Nanobody design against bacterial ribosomal protein uL24

Target sequence: MKKIRKGDKVKVIAGNDRGREGDVMRVYPNIERIIVKGVGIITRHQRPTQRQREGGIIEREGTIPLSNVLLICPECDRPTRVGFTVLETGEKLRLCKQCGQSFD

Starting nanobody sequence: QVKLQESGGGLVQPGESLTLSCAVSVRDFSMWPMGWYRQAPGKQREMVASIKIAGKATYLDSVKGRFTVSRDNTKNTVKLQMNSLKPEDTAIYYCNANRIYYTRRENYWGQGTQVTVSS

In silico complex, binder last:
């Protein structure tokens, strides 16, 4: 089970973007990195092409380490470590260690 | 044991306002998401408003802009301010406390309070 998933809201707790928040756009589990909207912005000089004659400076999200973020709990809205719980039905859910609420 | 008691219902004319209140008997009220549901005759119960632990509210589309849910964690109460009431809002209104806490689904309902908007 994955603690951080696409669509989650996260807070950056380390690195250059410490304190920023955003939605997870993509998770790269094999390398333990993620893309978070509005976070880890990198600048590229895009050269002119036949189709786009005006090159320029573009900005986009780069990857950041998974270890640099905490999930923002959808129930209590606090940054939290994530546990796991198993319901009586056998369903496995993520557990917010701040408020005790379980969620998908 | 969790107990919920709604109050504030009544008979009003279209365009008028009512405030519903729900008194919640639980030790850790601030750790409960809360909601208001309603059931009109012949219809299924529907969510009207919900308010999360952090205070974020969500509303049924047809009441958005007219209804406001709030909570007071010091008084263990949830309120539903209902403005610009319409005959379509006529229903029994229920307070609800529903969460998945660790391994347990916990779901409690009040007895309901009648809201009638004359036509």
């Amino acid at each position: 089970m994955k603690k951080i998933r696409k669509g989650d809201k996260v807070k950056v707790i380390a690195g250059n973007d410490r304190g920023r928040e955003g939605d997870v756009m993509r998770v790269y589990p094999n390398i333990e990195r993620i893309i978070v909207k509005g976070v880890g912005i990198i600048t590229r000089h895009q050269r002119p092409t036949q189709r786009q004659r005006e090159g320029g400076i573009i900005e986009r999200e780069g990857t950041i380490p998974l270890s640099n973020v905490l999930l923002i709990c959808p129930e209590c809205d606090r940054p939290t470590r994530v546990g796991f719980t198993v319901l009586e039905t056998g369903e496995k859910l993520r557990l917010c260690k701040q408020c005790g609420q379980s969620f998908d | 044991q969790v107990k919920l008691q709604e109050s504030g219902g009544g008979l009003v004319q279209p365009g008028e306002s009512l405030t519903l209140s729900c008194a919640v008997s639980v030790r850790d009220f601030s750790m409960w998401p809360m909601g208001w549901y309603r059931q009109a005759p012949g219809k299924q119960r529907e969510m009207v408003a919900s308010i999360k632990i952090a205070g974020k509210a969500t509303y049924l589309d047809s009441v958005k802009g007219r209804f406001t849910v709030s909570r007071d964690n010091t008084k263990n109460t949830v309120k539903l301010q209902m403005n610009s009431l319409k005959p379509e809002d006529t229903a029994i209104y229920y307070c609800n406390a529903n969460r998945i806490y660790y391994t347990r689904r916990e779901n409690y309902w009040g007895q309901g309070t009648q809201v009638t908007v004359s036509s």

The site on uL24 combines loop residues P74, E75, C76 and C99 with strand residues D77, T85, L87, L93, L95 and G100 to S102. The binder's CDR1 meets target C99 and Q101, while CDR2 covers the acidic stretch from P74 to D77. CDR3 pairs its backbone with target G100 and S102 and rests against the leucines. Numbering is sequential along each chain, not an antibody scheme.

All structures and binding effects here are computed, and none is measured. Each mutant is built on and compared with the working design, the best so far.

Mutant 1. P33V replaces a CDR1 proline that only grazes target E75 and Q101. The mutation likely disfavors complex formation, by a large margin. The mutant has no reliable pose. So light a contact hardly explains this, but the proline ring may hold the loop in shape.

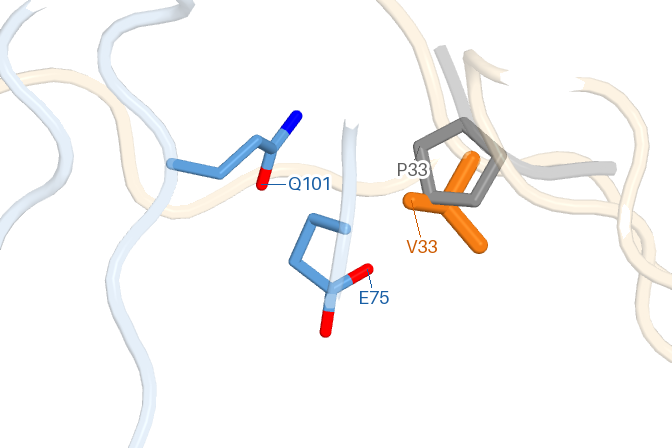
P33V near target E75 and Q101, with the old side chain gray, the new one orange and target residues blue. Here and below, any dashes link polar atoms that lie close in one sampled model; only those that persist from model to model count as bonds in the text.

Mutant 2. I53K changes the CDR2 isoleucine lying against target E75, C76, C99 and Q101. The change seems to hurt predicted binding, and no dependable pose emerges. Although E75 offers an opposite charge, the cysteines and the aliphatic parts of their neighbors probably suit a compact hydrophobic side chain better.

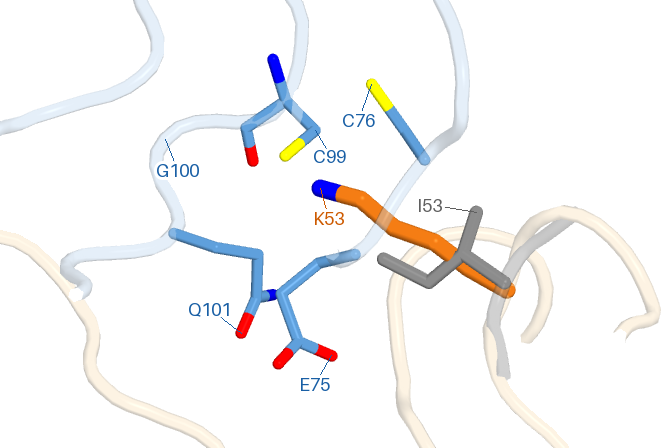
I53K, laid onto the earlier design's pose, with target E75, C76, C99, G100 and Q101.

Mutant 3. P33L puts leucine in place of the proline at the edge of target E75 and Q101. Introduce it and what you get is a steep decline in predicted binding, with the binder's placement uncertain. As with valine, added hydrophobic bulk apparently cannot replace proline's compact, constrained ring.

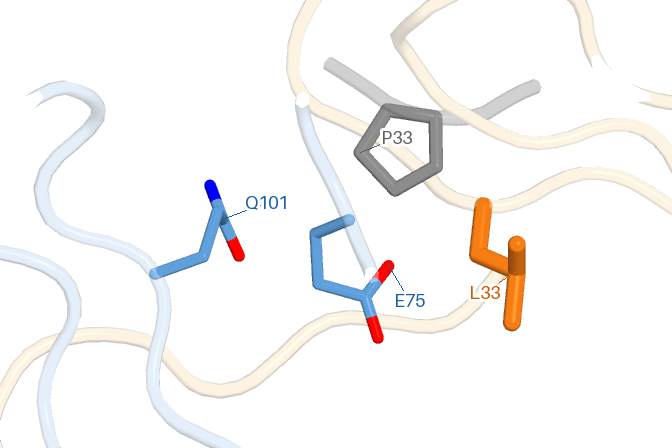
P33L beside target E75 and Q101.

Mutant 4. I100L+Y102N alters the CDR3 residues that pair backbones with target S102 and G100, respectively. Binder I100 also contacts target L87 and L93, while binder Y102 lies on L95 and G100 and hydrogen-bonds to T85 and S102. The pair likely disfavors complex formation, and no trustworthy pose results. The backbone pairing or its surrounding packing may be disturbed, but neither mutation can be singled out.

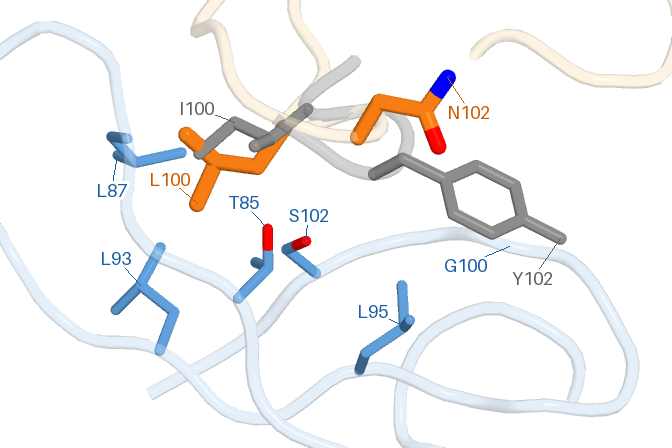
I100L+Y102N with target T85, L87, L93, L95, G100 and S102.

Mutant 5. I53R replaces the isoleucine seated on target E75, C76, C99 and Q101. The change seems to hurt predicted binding badly, leaving no credible pose. Arginine, like lysine, probably brings too much length and charge to a spot that favors close nonpolar contact.

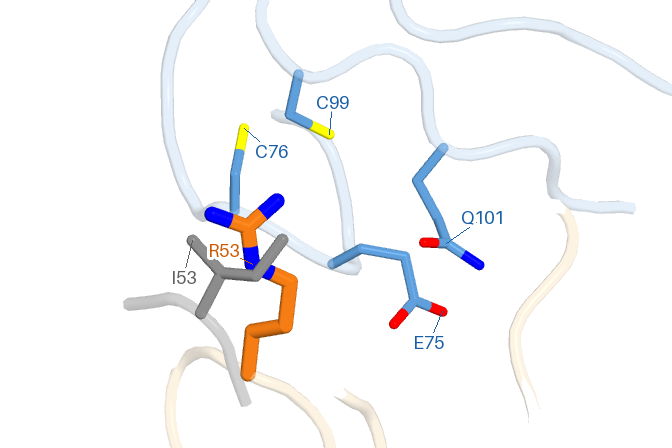
I53R with target E75, C76, C99 and Q101.

Mutant 6. T103Y enlarges a CDR3 threonine that brushes target T85, V86 and L87. Introduce it and what you get is no real shift in predicted binding. The new residue's backbone hydrogen-bonds to target T85, but the ring appears to find no useful packing. The starting sequence remains the working design.

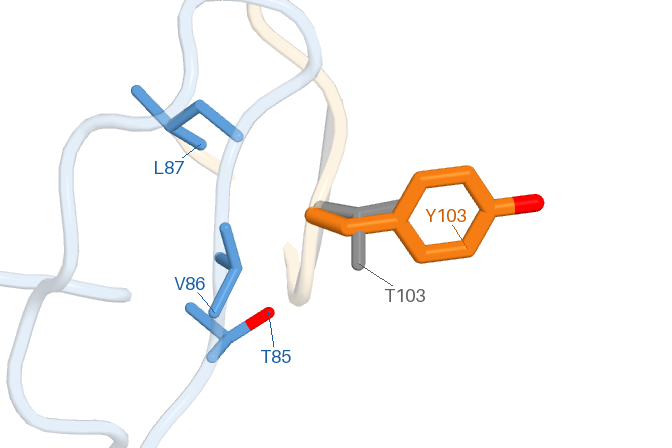
T103Y beside target T85, V86 and L87.

Mutant 7. M31L changes a CDR1 methionine that rests on target C99 and hydrogen-bonds through its backbone to Q101. The mutation likely favors complex formation and enters the working design. Leucine keeps the backbone bond but gives up the C99 packing, so the contacts do not explain the gain. A less flexible side chain may be easier to order on binding.

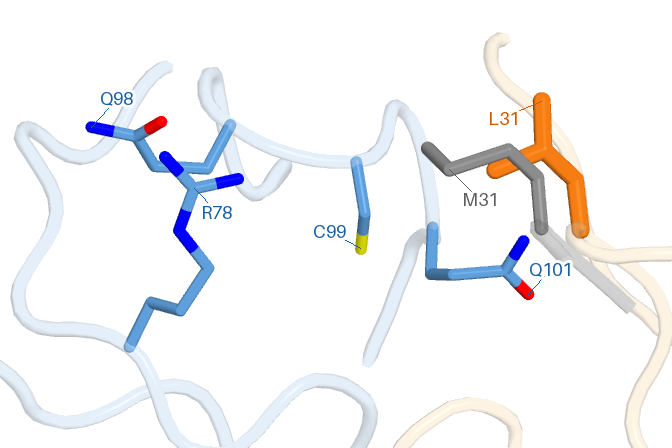
M31L with target R78, Q98, C99 and Q101.

Mutant 8. Y101R replaces the CDR3 tyrosine lying over target G100. The change seems to hurt predicted binding severely, and the model cannot place the binder with confidence. Glycine leaves the target backbone exposed, a surface that can accept a ring but probably offers little to a long, charged side chain.

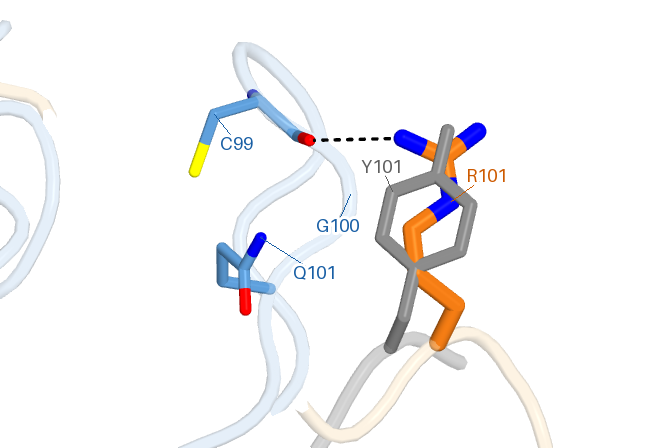
Y101R near target C99, G100 and Q101.

Mutant 9. A54S+Y101F adds a hydroxyl to the CDR2 alanine touching target C76 and removes one from the tyrosine on target G100. Introduce both and what you get is an improvement in predicted binding, so both join M31L in the working design. Binder S54 contacts target C76 and D77 and hydrogen-bonds to D77, which also gains a salt bridge from binder K52. Binder F101 stays on G100. The polar network around D77 is a plausible cause, though neither mutation is tested alone.

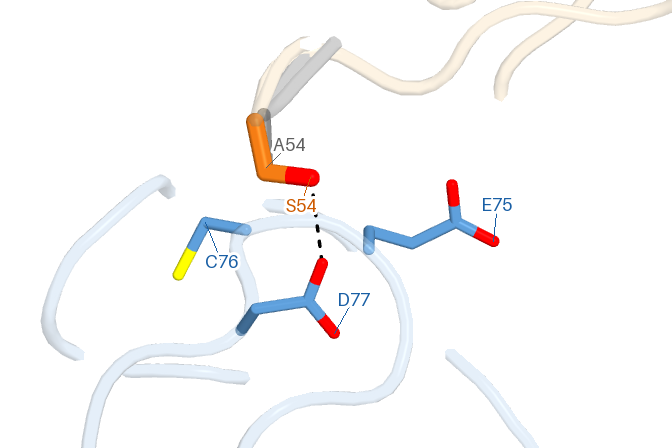
A54S with target E75, C76 and D77.

Mutant 10. R105N shortens a CDR3 arginine that lies against target L87 and forms a salt bridge with E91. The mutation likely leaves complex formation about unaffected and is not kept. Asparagine makes no lasting target contact, which suggests that the arginine adds little net benefit, perhaps because water competes for its salt bridge.

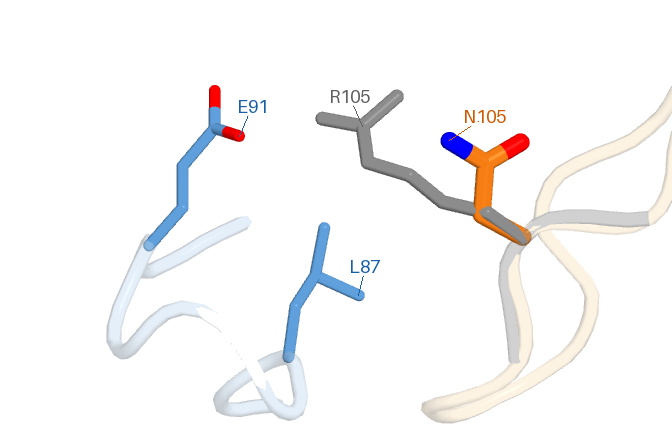
R105N with target L87 and E91.

Mutant 11. S54D replaces the serine that touches target C76 and hydrogen-bonds to D77. The change seems to hurt predicted binding greatly, with no convincing pose. Aspartate cannot normally donate that hydrogen bond, and its negative charge would be expected to repel target D77 and nearby E75.

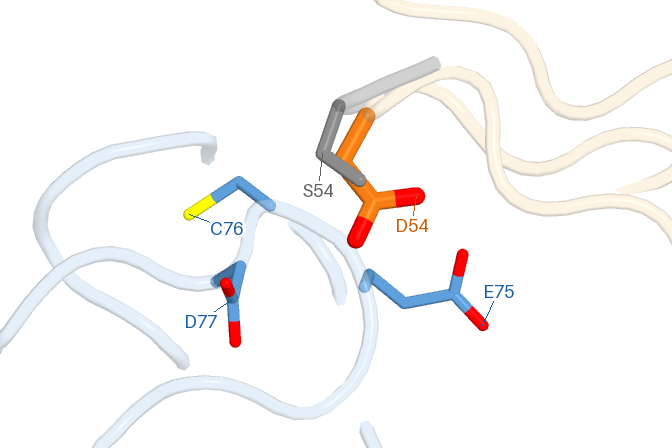
S54D beside target E75, C76 and D77.

Mutant 12. F101I+R105K changes the ring on target G100 and the arginine contacting L87 and E91. Introduce the pair and what you get is a large decline in predicted binding. Binder K105 preserves both contacts, whereas I101 only skims target C99, G100 and Q101. Binder Y102 loses its packing on L95 and G100 while gaining a backbone bond to T85. The lost contacts point toward F101I, but its effect is not isolated.

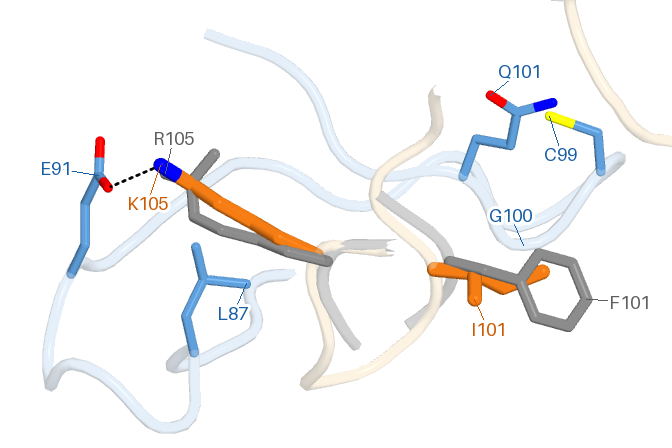
F101I+R105K with target L87, E91, C99, G100 and Q101.

Mutant 13. T103L replaces the threonine lightly touching target T85 through E88. The mutation likely disfavors complex formation, and strongly. Leucine touches the same residues just as lightly, and binder Y102 gains a backbone bond to T85. The contacts do not account for the loss, and neither does size alone, since tyrosine is tolerated.

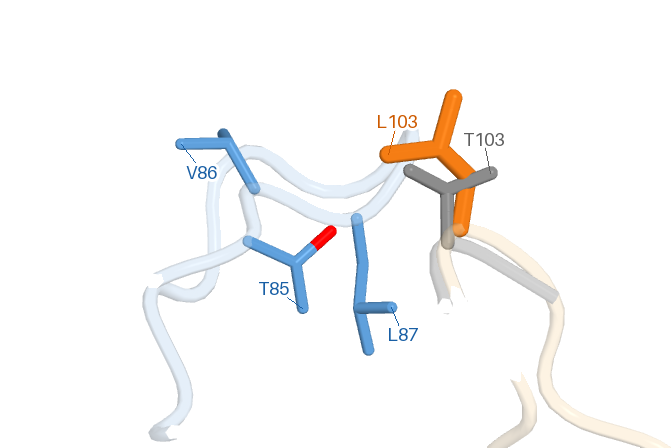
T103L beside target T85, V86 and L87.

Mutant 14. I53T puts a smaller, polar residue where isoleucine sits on target E75, C76 and C99. The change seems to hurt predicted binding. Threonine makes only glancing contact with E75, C76 and Q101. Binder L31 loses its backbone bond to Q101, although P33 now rests on Q101 and Y102 bonds to T85. With lysine and arginine also doing worse, this position appears to need a well-fitting hydrophobic group.

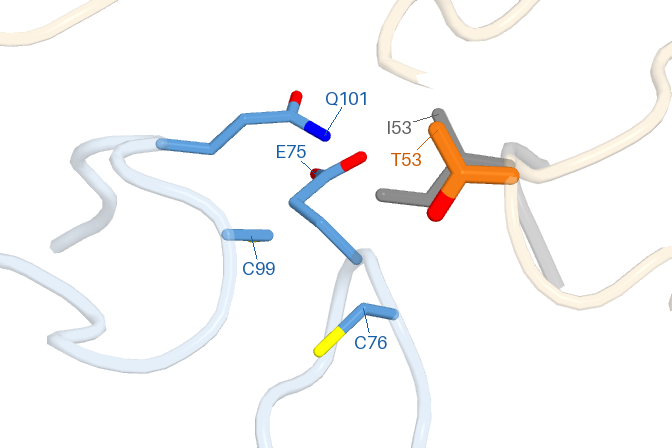
I53T with target E75, C76, C99 and Q101.

Mutant 15. Y102G removes the side chain of a residue that lies on target L95 and G100 and makes backbone hydrogen bonds to G100 and S102. Introduce it and what you get is little shift in predicted binding, so tyrosine stays. Glycine is only loosely in touch with the target, but its neighbors may compensate. Binder F101 gains contact with Q101, and binder T103 settles on L87 and pairs backbones with E88.

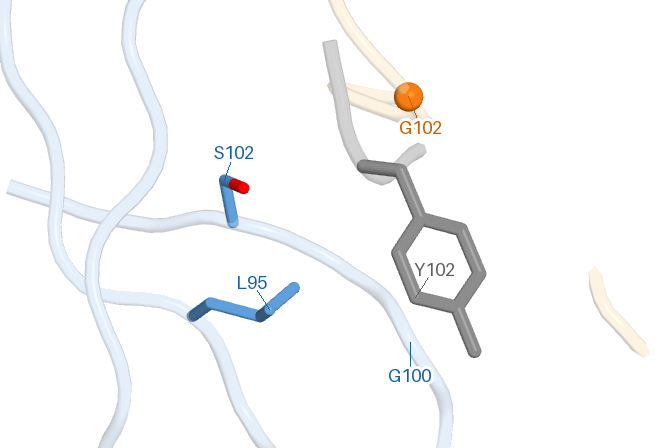
Y102G with target L95, G100 and S102.

Mutant 16. F101T swaps the ring over target G100 for a small polar side chain. The mutation likely leaves complex formation about unaffected and is not carried forward. Binder T101 bonds through its backbone to target S102. Binder Y102 gives up L95 and G100 for a backbone bond to T85, and binder T103 pairs with E88. CDR3 appears to have an alternative arrangement that needs no ring at 101.

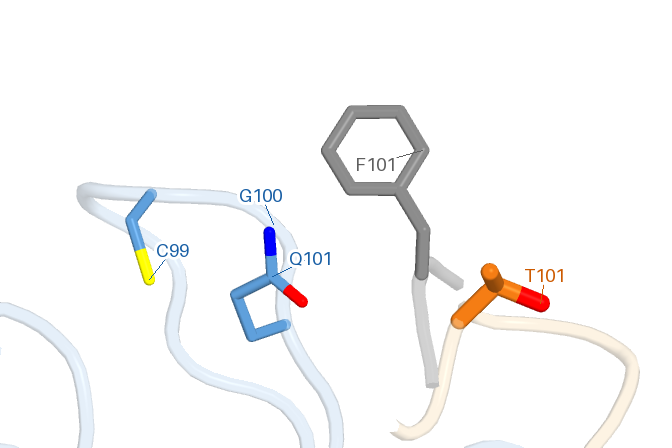
F101T near target C99, G100 and Q101.

Mutant 17. Y102L replaces the tyrosine that covers target L95 and G100 and bonds through its backbone to G100 and S102. The change seems to hurt predicted binding. Leucine makes a backbone bond to T85 instead, while binder T103 pairs with E88 and binder R104 leans on it. Leucine may provide neither the ring's packing nor the backbone freedom that lets glycine compensate.

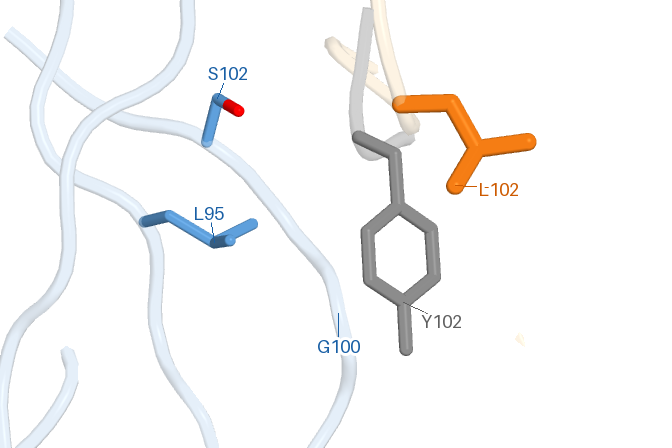
Y102L with target L95, G100 and S102.

Mutant 18. T103D places a negative charge at the threonine that skims target T85 through E88. Introduce it and what you get is an improvement in predicted binding, making this the working design. Aspartate touches the same residues just as faintly, so direct contacts offer no explanation. An effect on the shape of CDR3 is possible.

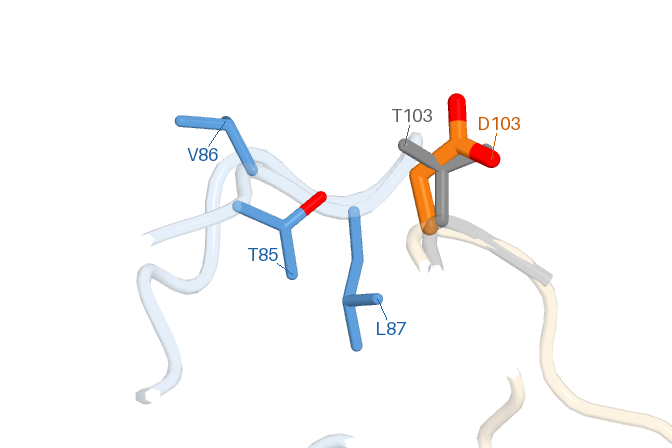
T103D beside target T85, V86 and L87.

The best design overall carries M31L+A54S+Y101F+T103D. It is predicted to bind far better than the start, with a confidently modelled interface.

Final sequence: QVKLQESGGGLVQPGESLTLSCAVSVRDFSLWPMGWYRQAPGKQREMVASIKISGKATYLDSVKGRFTVSRDNTKNTVKLQMNSLKPEDTAIYYCNANRIFYDRRENYWGQGTQVTVSS

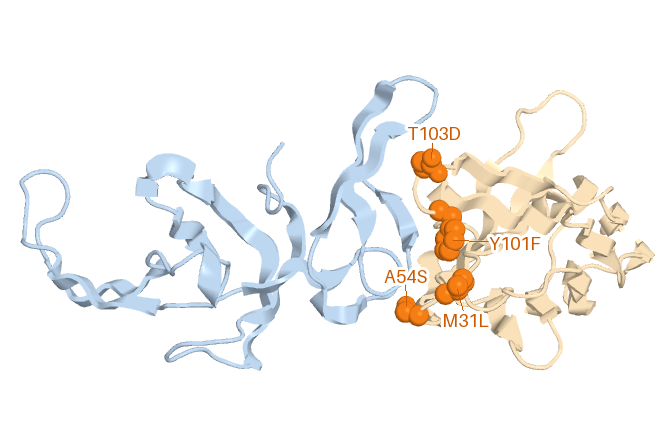
The final complex, with the target pale blue, the binder pale orange and side chains that differ from the start shown as orange spheres.

The predictions favor a binder that covers the target's cysteine patch with hydrophobic bulk and meets D77 with polar partners. Binder I53 supplies the packing on target E75, C76 and C99, and lysine, arginine and threonine all do worse there. Binder S54 hydrogen-bonds to D77, while K52 and K56 form salt bridges with it, although K56 also lies near the like charge of target K9. A small hydrogen-bond donor suits position 54, and aspartate is one to avoid. In CDR1, the predictions favor leucine at 31, whose backbone bonds to target Q101, and proline over valine or leucine at 33.

In CDR3, binder I100 and Y102 pair backbones with target S102 and G100 and rest on L93 and L95. Phenylalanine at 101 and tyrosine at 102 suit this arrangement, though threonine and glycine, respectively, are tolerated individually as the contacts shift. The predictions advise against arginine at 101, leucine at 102, and the pairs I100L+Y102N and F101I+R105K. At 103 they favor aspartate and strongly disfavor leucine, for reasons the contacts do not reveal. The salt bridge from binder R105 to target E91 appears dispensable.